# Mutating an antibody Fv against a Streptomyces ADP-ribosylglycohydrolase family protein

Target, an ADP-ribosylglycohydrolase family protein from Streptomyces: MADIPDSLIALERSAEVERAKLAGLTGSEYDAQRRRWRTAYDAVCAAIADRSAMTGEDRGALERSVQEAVRHTHEDPAVE

Starting Fv, numbered sequentially along each chain: VH: QVQLVQSGAEVKKPGASVKVSCKAFGYTFTDHEMHWVRQAPGQGLEWVGWINPKKGVTNYAQKFQGRVTMTRDTSISTAYMELSRLRSDDTAVYYCARLNFRIFALDIWGQGTMVTVSS VL: DIQMTQSPSSVSASVGDRVTIACRASESISKALNWYQQRPGKAPQLLIYAASNLQSGVPSRFSGSGSGTDFTLTINSLQPEDFATYYCQQDEGSPWTFGGGTKLEIK

In silico complex, binder last:
């Protein structure tokens, strides 16, 4: 697994926060929140593309590593 | 394995109602929206609407508003679509499909349920 | 409603060919565009999401591009199993809408 920068992890977390807000919404509120989620996800994708171009890392592998890093981090924060 | 299994084919007369079921396997049913899409014979795909199984919130295409009802039973991981006042142009294969919130796309589809409306 | 126009409605091609399928939205949908493959008698399967992201398990000969109103699905080195109908679909706004489909036939 590549060493994933904190900035990428933060972008992925932000996208997950926006995604989670969809669960109780419908109508125009749902559509607006979906656009916010899409915007946040686009930022993740752009950052992954930039890192892939700089480092030569495979983009798909990098996407999976970022997702995994966020999942492991989330498993810790609620309880110490 | 992740899959969606739908109820069997139905033959109905005009004016009747049909209720199609879609049972989810291999994932947490309440974590993802369930969408319904239909396809008339030899035709393209038409979106009917969605249900969020966690809270039961629904959104229907205007064309079906007033005739479609989407429900779910979370204890058996099953979504339902009921279409009332059937007419011959409702003849179609009806698919359930999971919206994967991670990628925001319909990533798993049921096998489809043929509903035939004939006099 | 956002209307999706696909072209061509059908295409004949040989194994090994490069095929492109176009999809146009009636208004900007940014990158909110998915592609599905439907083989005869089967349910649709997701190929590409958010215009250009390849779904897990989809062969790398498939690619998508575009943003705004004009989108393209490309199949490089066509294989016999690619004989199917392809649909684009927008998820920018309700109701979600599909293109009319492009039937790919092998010569």
């Amino acid at each position: 697994m590549a060493d994933i920068p904190d900035s990428l992890i933060a972008l992925e977390r932000s996208a997950e926060v926006e995604r989670a807000k969809l669960a109780g919404l419908t109508g125009s509120e749902y559509d607006a929140q979906r656009r916010r989620w899409r915007t946040a996800y686009d930022a993740v994708c752009a950052a992954i593309a930039d890192r892939s171009a700089m480092t030569g890392e495979d983009r798909g592998a990098l996407e999976r590593s970022v997702q995994e890093a966020v999942r492991h981090t989330h498993e810790d924060p609620a309880v110490e | 394995q992740v899959q969606l299994v739908q109820s069997g084919a139905e033959v109905k007369k005009p004016g009747a109602s049909v209720k199609v079921s879609c049972k989810a396997f291999g994932y947490t049913f309440t974590d993802h929206e369930m969408h319904w899409v239909r396809q008339a014979p030899g035709q393209g795909l038409e979106w009917v609407g969605w249900i969020n199984p966690k809270k039961g919130v629904t959104n229907y295409a205007q064309k079906f508003q007033g005739r479609v009802t989407m429900t779910r039973d979370t204890s058996i991981s099953t979504a339902y679509m009921e279409l009332s006042r059937l007419r011959s142009d409702d003849t179609a294969v009806y698919y359930c499909a999971r919206l994967n919130f991670r990628i925001f796309a319909l990533d798993i589809w049921g096998q489809g349920t043929m509903v035939t409306v004939s006099s | 409603d956002i209307q999706m126009t696909q072209s061509p409605s059908s295409v004949s091609a040989s194994v090994g060919d490069r095929v492109t399928i176009a999809c146009r939205a009636s208004e900007s949908i940014s990158k909110a565009l998915n592609w599905y493959q439907q083989r005869p008698g089967k349910a649709p399967q997701l190929l590409i999401y958010a215009a250009s992201n390849l779904q897990s398990g989809v062969p790398s000969r498939f690619s998508g591009s575009g943003s705004g109103t004009d989108f393209t699905l490309t199949i490089n080195s066509l294989q016999p199993e690619d004989f199917a109908t392809y649909y684009c679909q927008q998820d920018e706004g309700s109701p979600w809408t599909f293109g009319g489909g492009t039937k790919l036939e092998i010569k």

Nothing was measured in a lab: the structures and every mutation's effect were predicted by computer.

## VH L99V + VL E92D + VL S94N

This mutant ranked about level with the starting design, which was kept. Shortening VL E92 removed its salt bridge to target R35 and backbone hydrogen bond to R34, apparently at little cost. VH 99 and VL 94 only grazed the target, before and after.

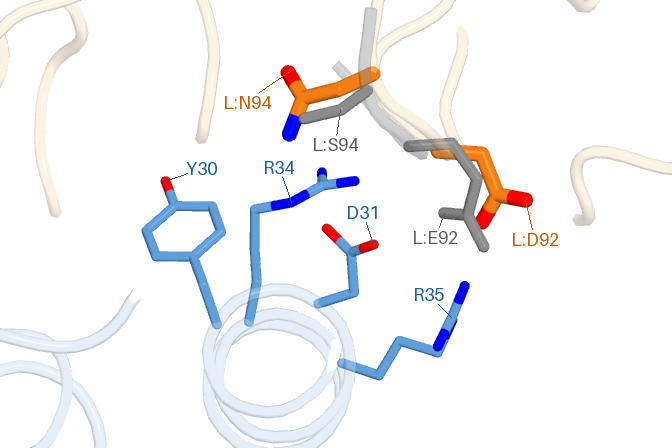
VL E92D + VL S94N, with old side chains gray, new ones orange, and target Y30, D31, R34 and R35 blue. Each close-up shows one of several predicted models, with close polar atoms joined by dashes; some don't hold up in repeat predictions, and the text doesn't count them.

## VH K55V + VH R102L + VL G93K

These mutations were predicted to impair binding. VH R102 had formed a salt bridge with target E12, which leucine cannot do, while the other sites made only glancing contact. The mutant could not be placed reliably, so that explanation is tentative.

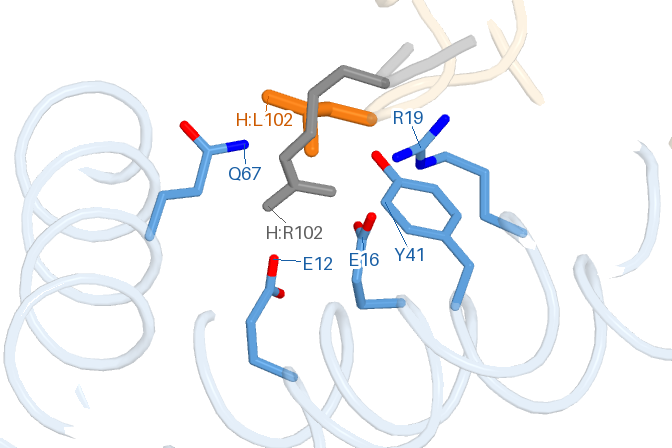
VH R102L with target E12, E16, R19, Y41 and Q67.

## VH F101R + VH R102I

The pair ranked worse and gave no trustworthy complex. VH F101 had rested against target R19 and L22. An arginine there might repel R19, and isoleucine at VH 102 could not pair with target E12.

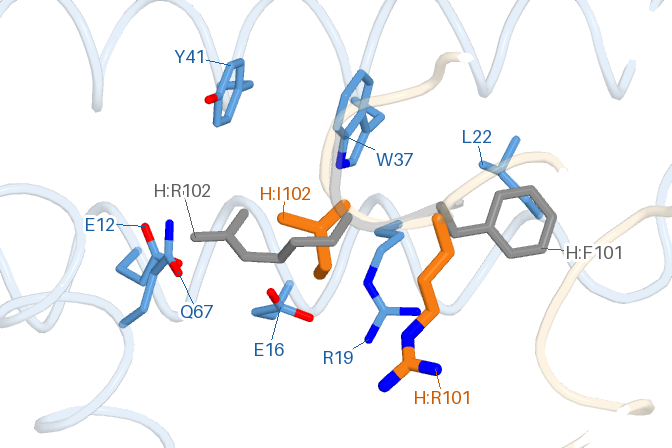
VH F101R + VH R102I laid onto the earlier pose, with target E12, E16, R19, L22, W37, Y41 and Q67.

## VL S94H

Predicted binding was essentially unchanged, so serine stayed. It had only brushed target D31, whereas histidine hydrogen-bonded to D31 and leaned on Y30. Added contacts did not guarantee a better rank.

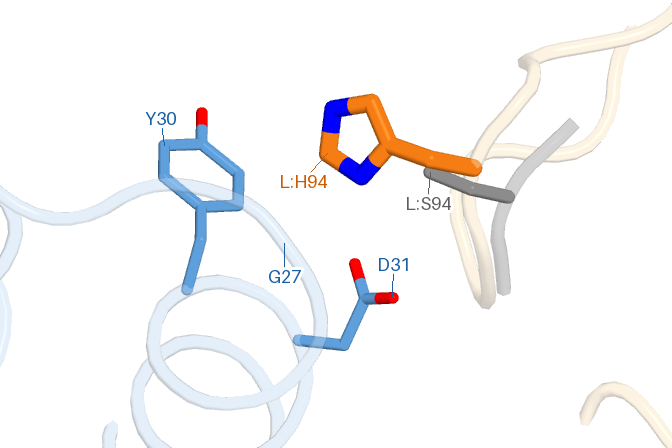
VL S94H with target G27, Y30 and D31.

## VH K55I

This mutant was expected to be a stronger binder and became the best design so far. In CDR-H2, lysine had skimmed target A23 and G24, while isoleucine settled against A23. A nonpolar side chain probably suited that alanine's methyl group, although VH F101 lost its packing with target L22.

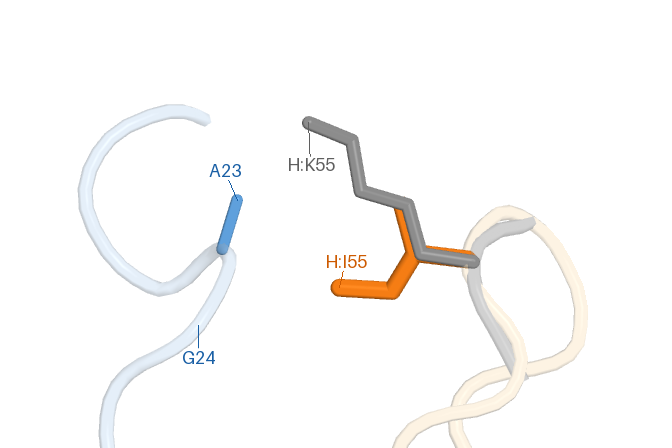
VH K55I with target A23 and G24, the old binder laid onto the new pose.

## VL L33E + VL D91W

The mutant ranked far worse than the best design so far, and its placement was uncertain. VL D91 had made salt bridges to target R34 and R38, impossible for tryptophan. VL L33 had no consistent target contact, but a charge at this usually buried position may have disturbed CDR-L1.

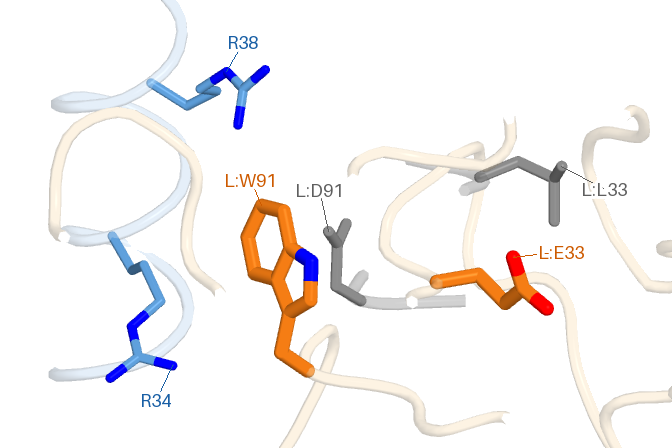
VL L33E + VL D91W with target R34 and R38.

## VH V57T + VH F101Y + VH R102I

A weaker binder was expected from this combination. VH 102 lost its salt bridges, by now to target E12 and E63, a plausible cause. VH Y101 still lay against target R19 and W37 but lost Y41 and a backbone hydrogen bond to W37. VH 57 remained peripheral.

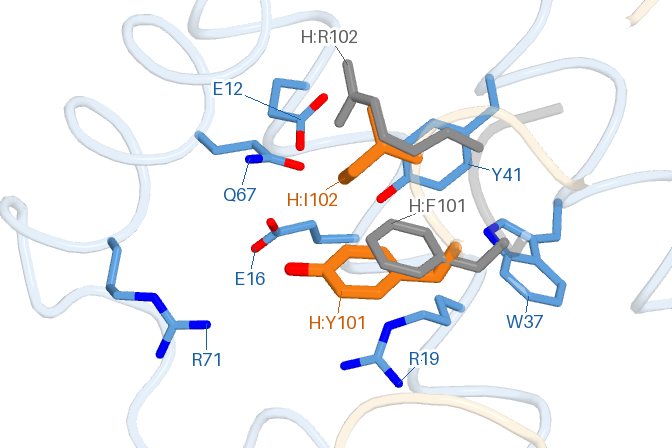
VH F101Y + VH R102I with target E12, E16, R19, W37, Y41, Q67 and R71.

## VH E33Q + VH I103E + VL E92A

Together these were predicted to impair binding severely. VH E33 had hydrogen-bonded to target Y30, and VL E92 had paired with target R35, while VH I103 had no stable contact. Without a dependable model of the complex, the cause stayed unresolved.

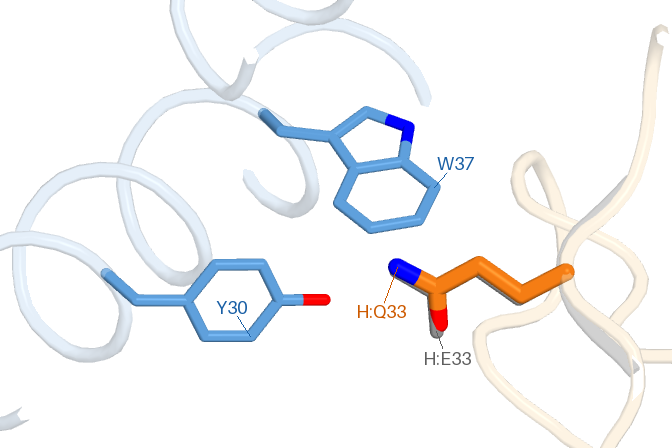
VH E33Q laid onto the earlier pose, with target Y30 and W37.

## VL D91V

This single mutation ranked worse. The aspartate's salt bridges to target R34 and R38 gave way to faint contact with R38, suggesting that these helical arginines favored an acidic partner.

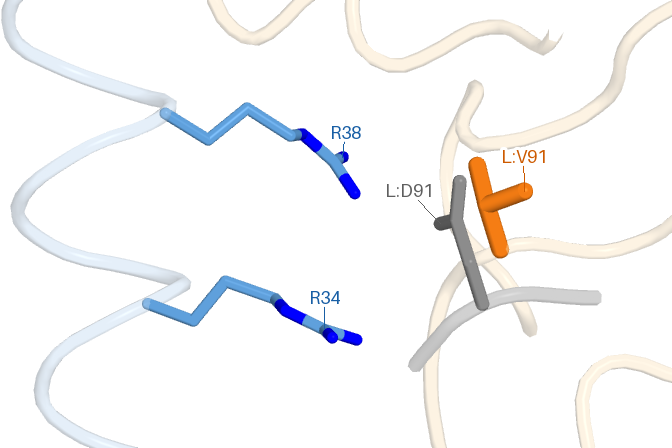
VL D91V with target R34 and R38.

## VH F101Y + VH F104E + VL D91E

This mutant was expected to be a much weaker binder and could not be positioned with confidence. VH F104 had nestled against target R34, W37 and R38. Trading its ring for a charge was the most drastic change, though the conservative mutations may have contributed.

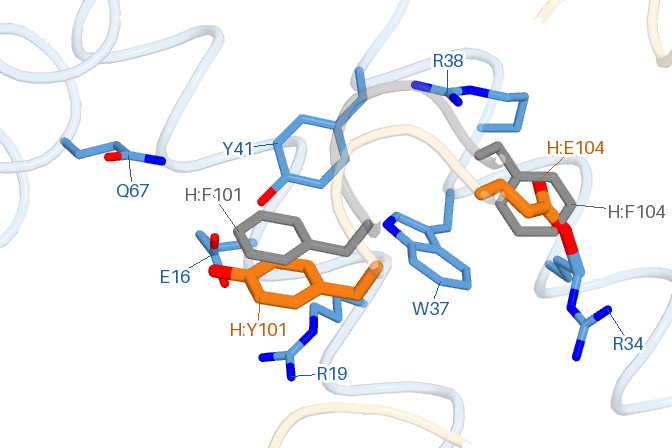
VH F101Y + VH F104E with target E16, R19, R34, W37, R38, Y41 and Q67.

## VH R102Q + VL A32Y

The pair ranked worse. VH Q102 hydrogen-bonded to target Q67, VL Y32 to target D42, and VH D31 gained a salt bridge to target R19. These apparently did not repay the lost salt bridges of VH R102 and VL E92, or VH F104's lost packing with target R34.

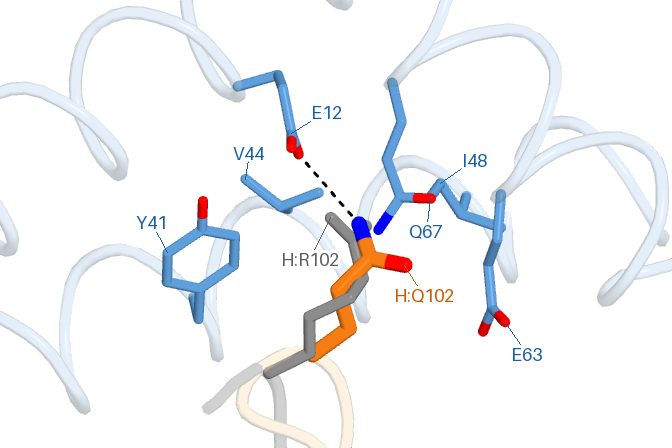
VH R102Q with target E12, Y41, V44, I48, E63 and Q67.

## VH W50A + VH F101W

These mutations were predicted to impair binding. Alanine at VH 50 no longer reached target Y30, and the larger VH W101 met target E16 and R19 but left W37 and Y41. The pose shifted, and lost aromatic packing at either site could explain the decline.

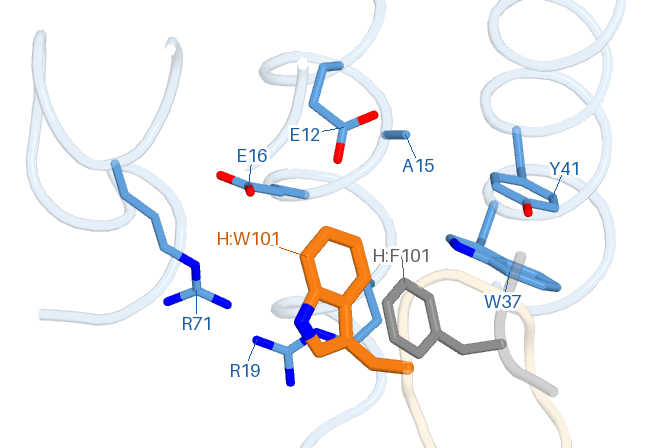
VH F101W with target E12, A15, E16, R19, W37, Y41 and R71.

## VH E33M + VH F101E + VL W96Q

The prediction was for a weaker binder. VH M33 touched target Y30 without the former hydrogen bond, VH E101 kept only its packing with target W37, and VL Q96 scarcely reached target R34, where tryptophan had rested. Any of these losses could have mattered.

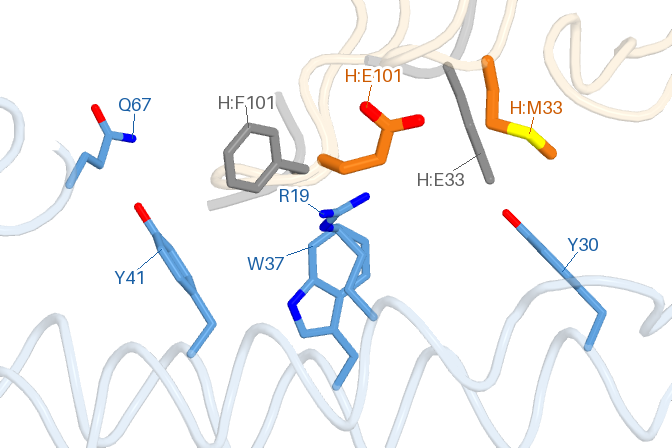
VH E33M + VH F101E with target R19, Y30, W37, Y41 and Q67.

## VL A32E + VL D91V + VL G93N

This mutant ranked better, and its mutations joined VH K55I in the best design so far. Where alanine had hardly reached target R38, VL E32 formed salt bridges to R34 and R38. VL V91 made a backbone hydrogen bond to target R34, and VL N93 hydrogen-bonded to target R35. The pose shifted, bringing VH F101 and F104 against target L22.

VL D91V alone had ranked worse, so VL E32 plausibly took over the aspartate's role, although no mutant isolated it.

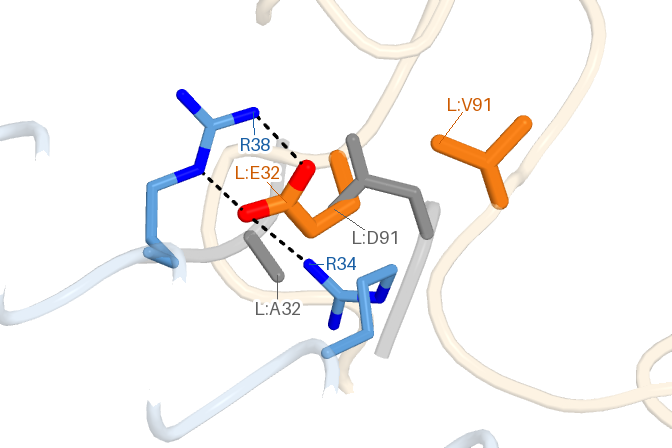
VL A32E + VL D91V with target R34 and R38.

## VH N59Y + VH I103Q

The pair was predicted to improve binding, and both were carried forward. Tyrosine extended VH 59's contact from target T26 to G27, which VL S94 now met too. VH 103 stayed at the fringe of target R38. Broader coverage of the loop seems the likelier reason, but neither mutation was tried alone.

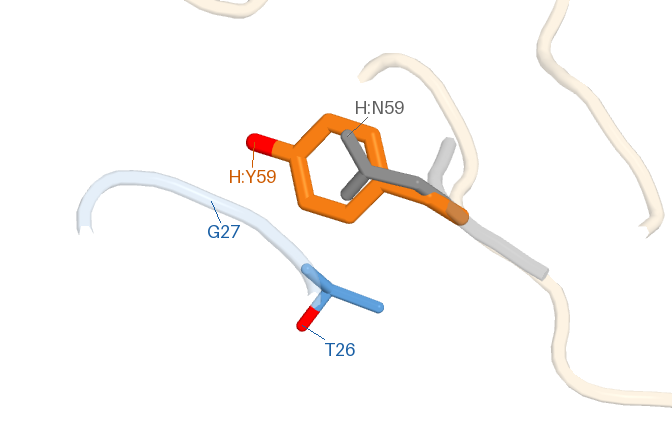
VH N59Y with target T26 and G27.

## VH F101E + VL S94N

This mutant ranked worse and was set aside. VL N94 preserved serine's hydrogen bonds to target D31 but lost G27, while VH E101 kept target R19 but lost L22. Reduced packing, including that of VH Y59 with target T26, may have outweighed gains such as a salt bridge from VH R102 to target E16.

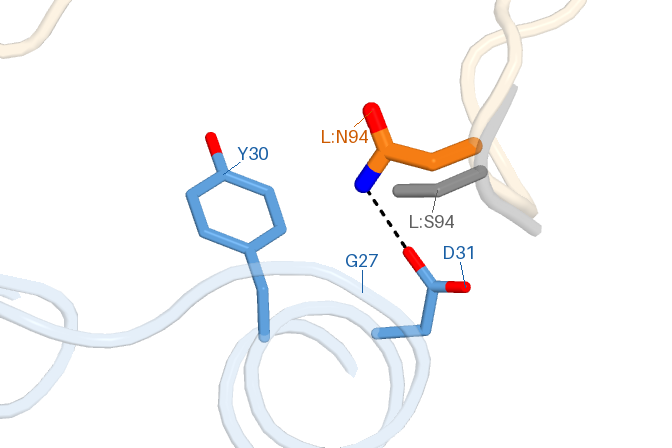
VL S94N with target G27, Y30 and D31.

## VH K55I + VH N59Y + VH I103Q + VL A32E + VL D91V + VL G93N

The best design overall carried these mutations, ranked far better than the start, and had a confidently predicted interface.

Its sequence: VH: QVQLVQSGAEVKKPGASVKVSCKAFGYTFTDHEMHWVRQAPGQGLEWVGWINPKIGVTYYAQKFQGRVTMTRDTSISTAYMELSRLRSDDTAVYYCARLNFRQFALDIWGQGTMVTVSS VL: DIQMTQSPSSVSASVGDRVTIACRASESISKELNWYQQRPGKAPQLLIYAASNLQSGVPSRFSGSGSGTDFTLTINSLQPEDFATYYCQQVENSPWTFGGGTKLEIK

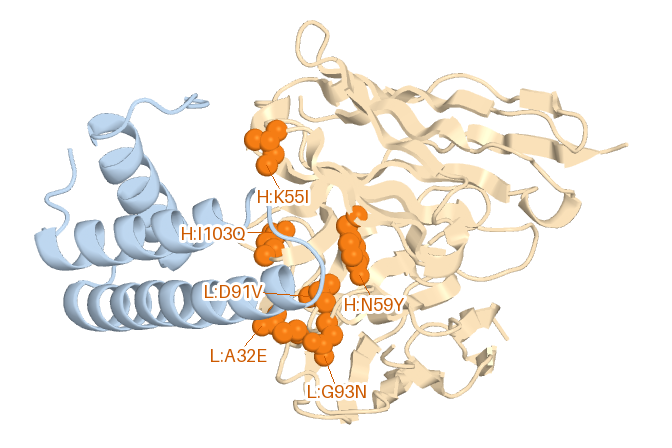
The final complex, with the target pale blue, the binder pale orange, and side chains that differ from the start as orange spheres.

## What this target wants from a binder

The predictions favored complementary charges along the target's helices. Acidic VL E32 and E92 faced target R34, R35 and R38, supported by hydrogen bonds from VL V91 and N93, while VL S94 bonded to target D31. Basic VH R102 paired with target E12 and E63, and VL K31 with target D42.

Elsewhere they favored nonpolar and aromatic side chains. VH I55, V57 and Y59 covered the target loop from A23 to G27. VH W50 lay against target T26 and Y30, with VH E33 supplying a hydrogen bond to Y30. In CDR-H3, VH F101 met target R19 and L22, and VH F104 met target L22, Y30, R34 and W37.

The predictions argued against removing the acid facing target R34 and R38 without supplying another nearby. Every mutant that replaced VH E33, W50, F101, R102 or F104 also ranked worse. Each carried other mutations as well, so keeping these residues is the cautious reading, with their individual contributions untested.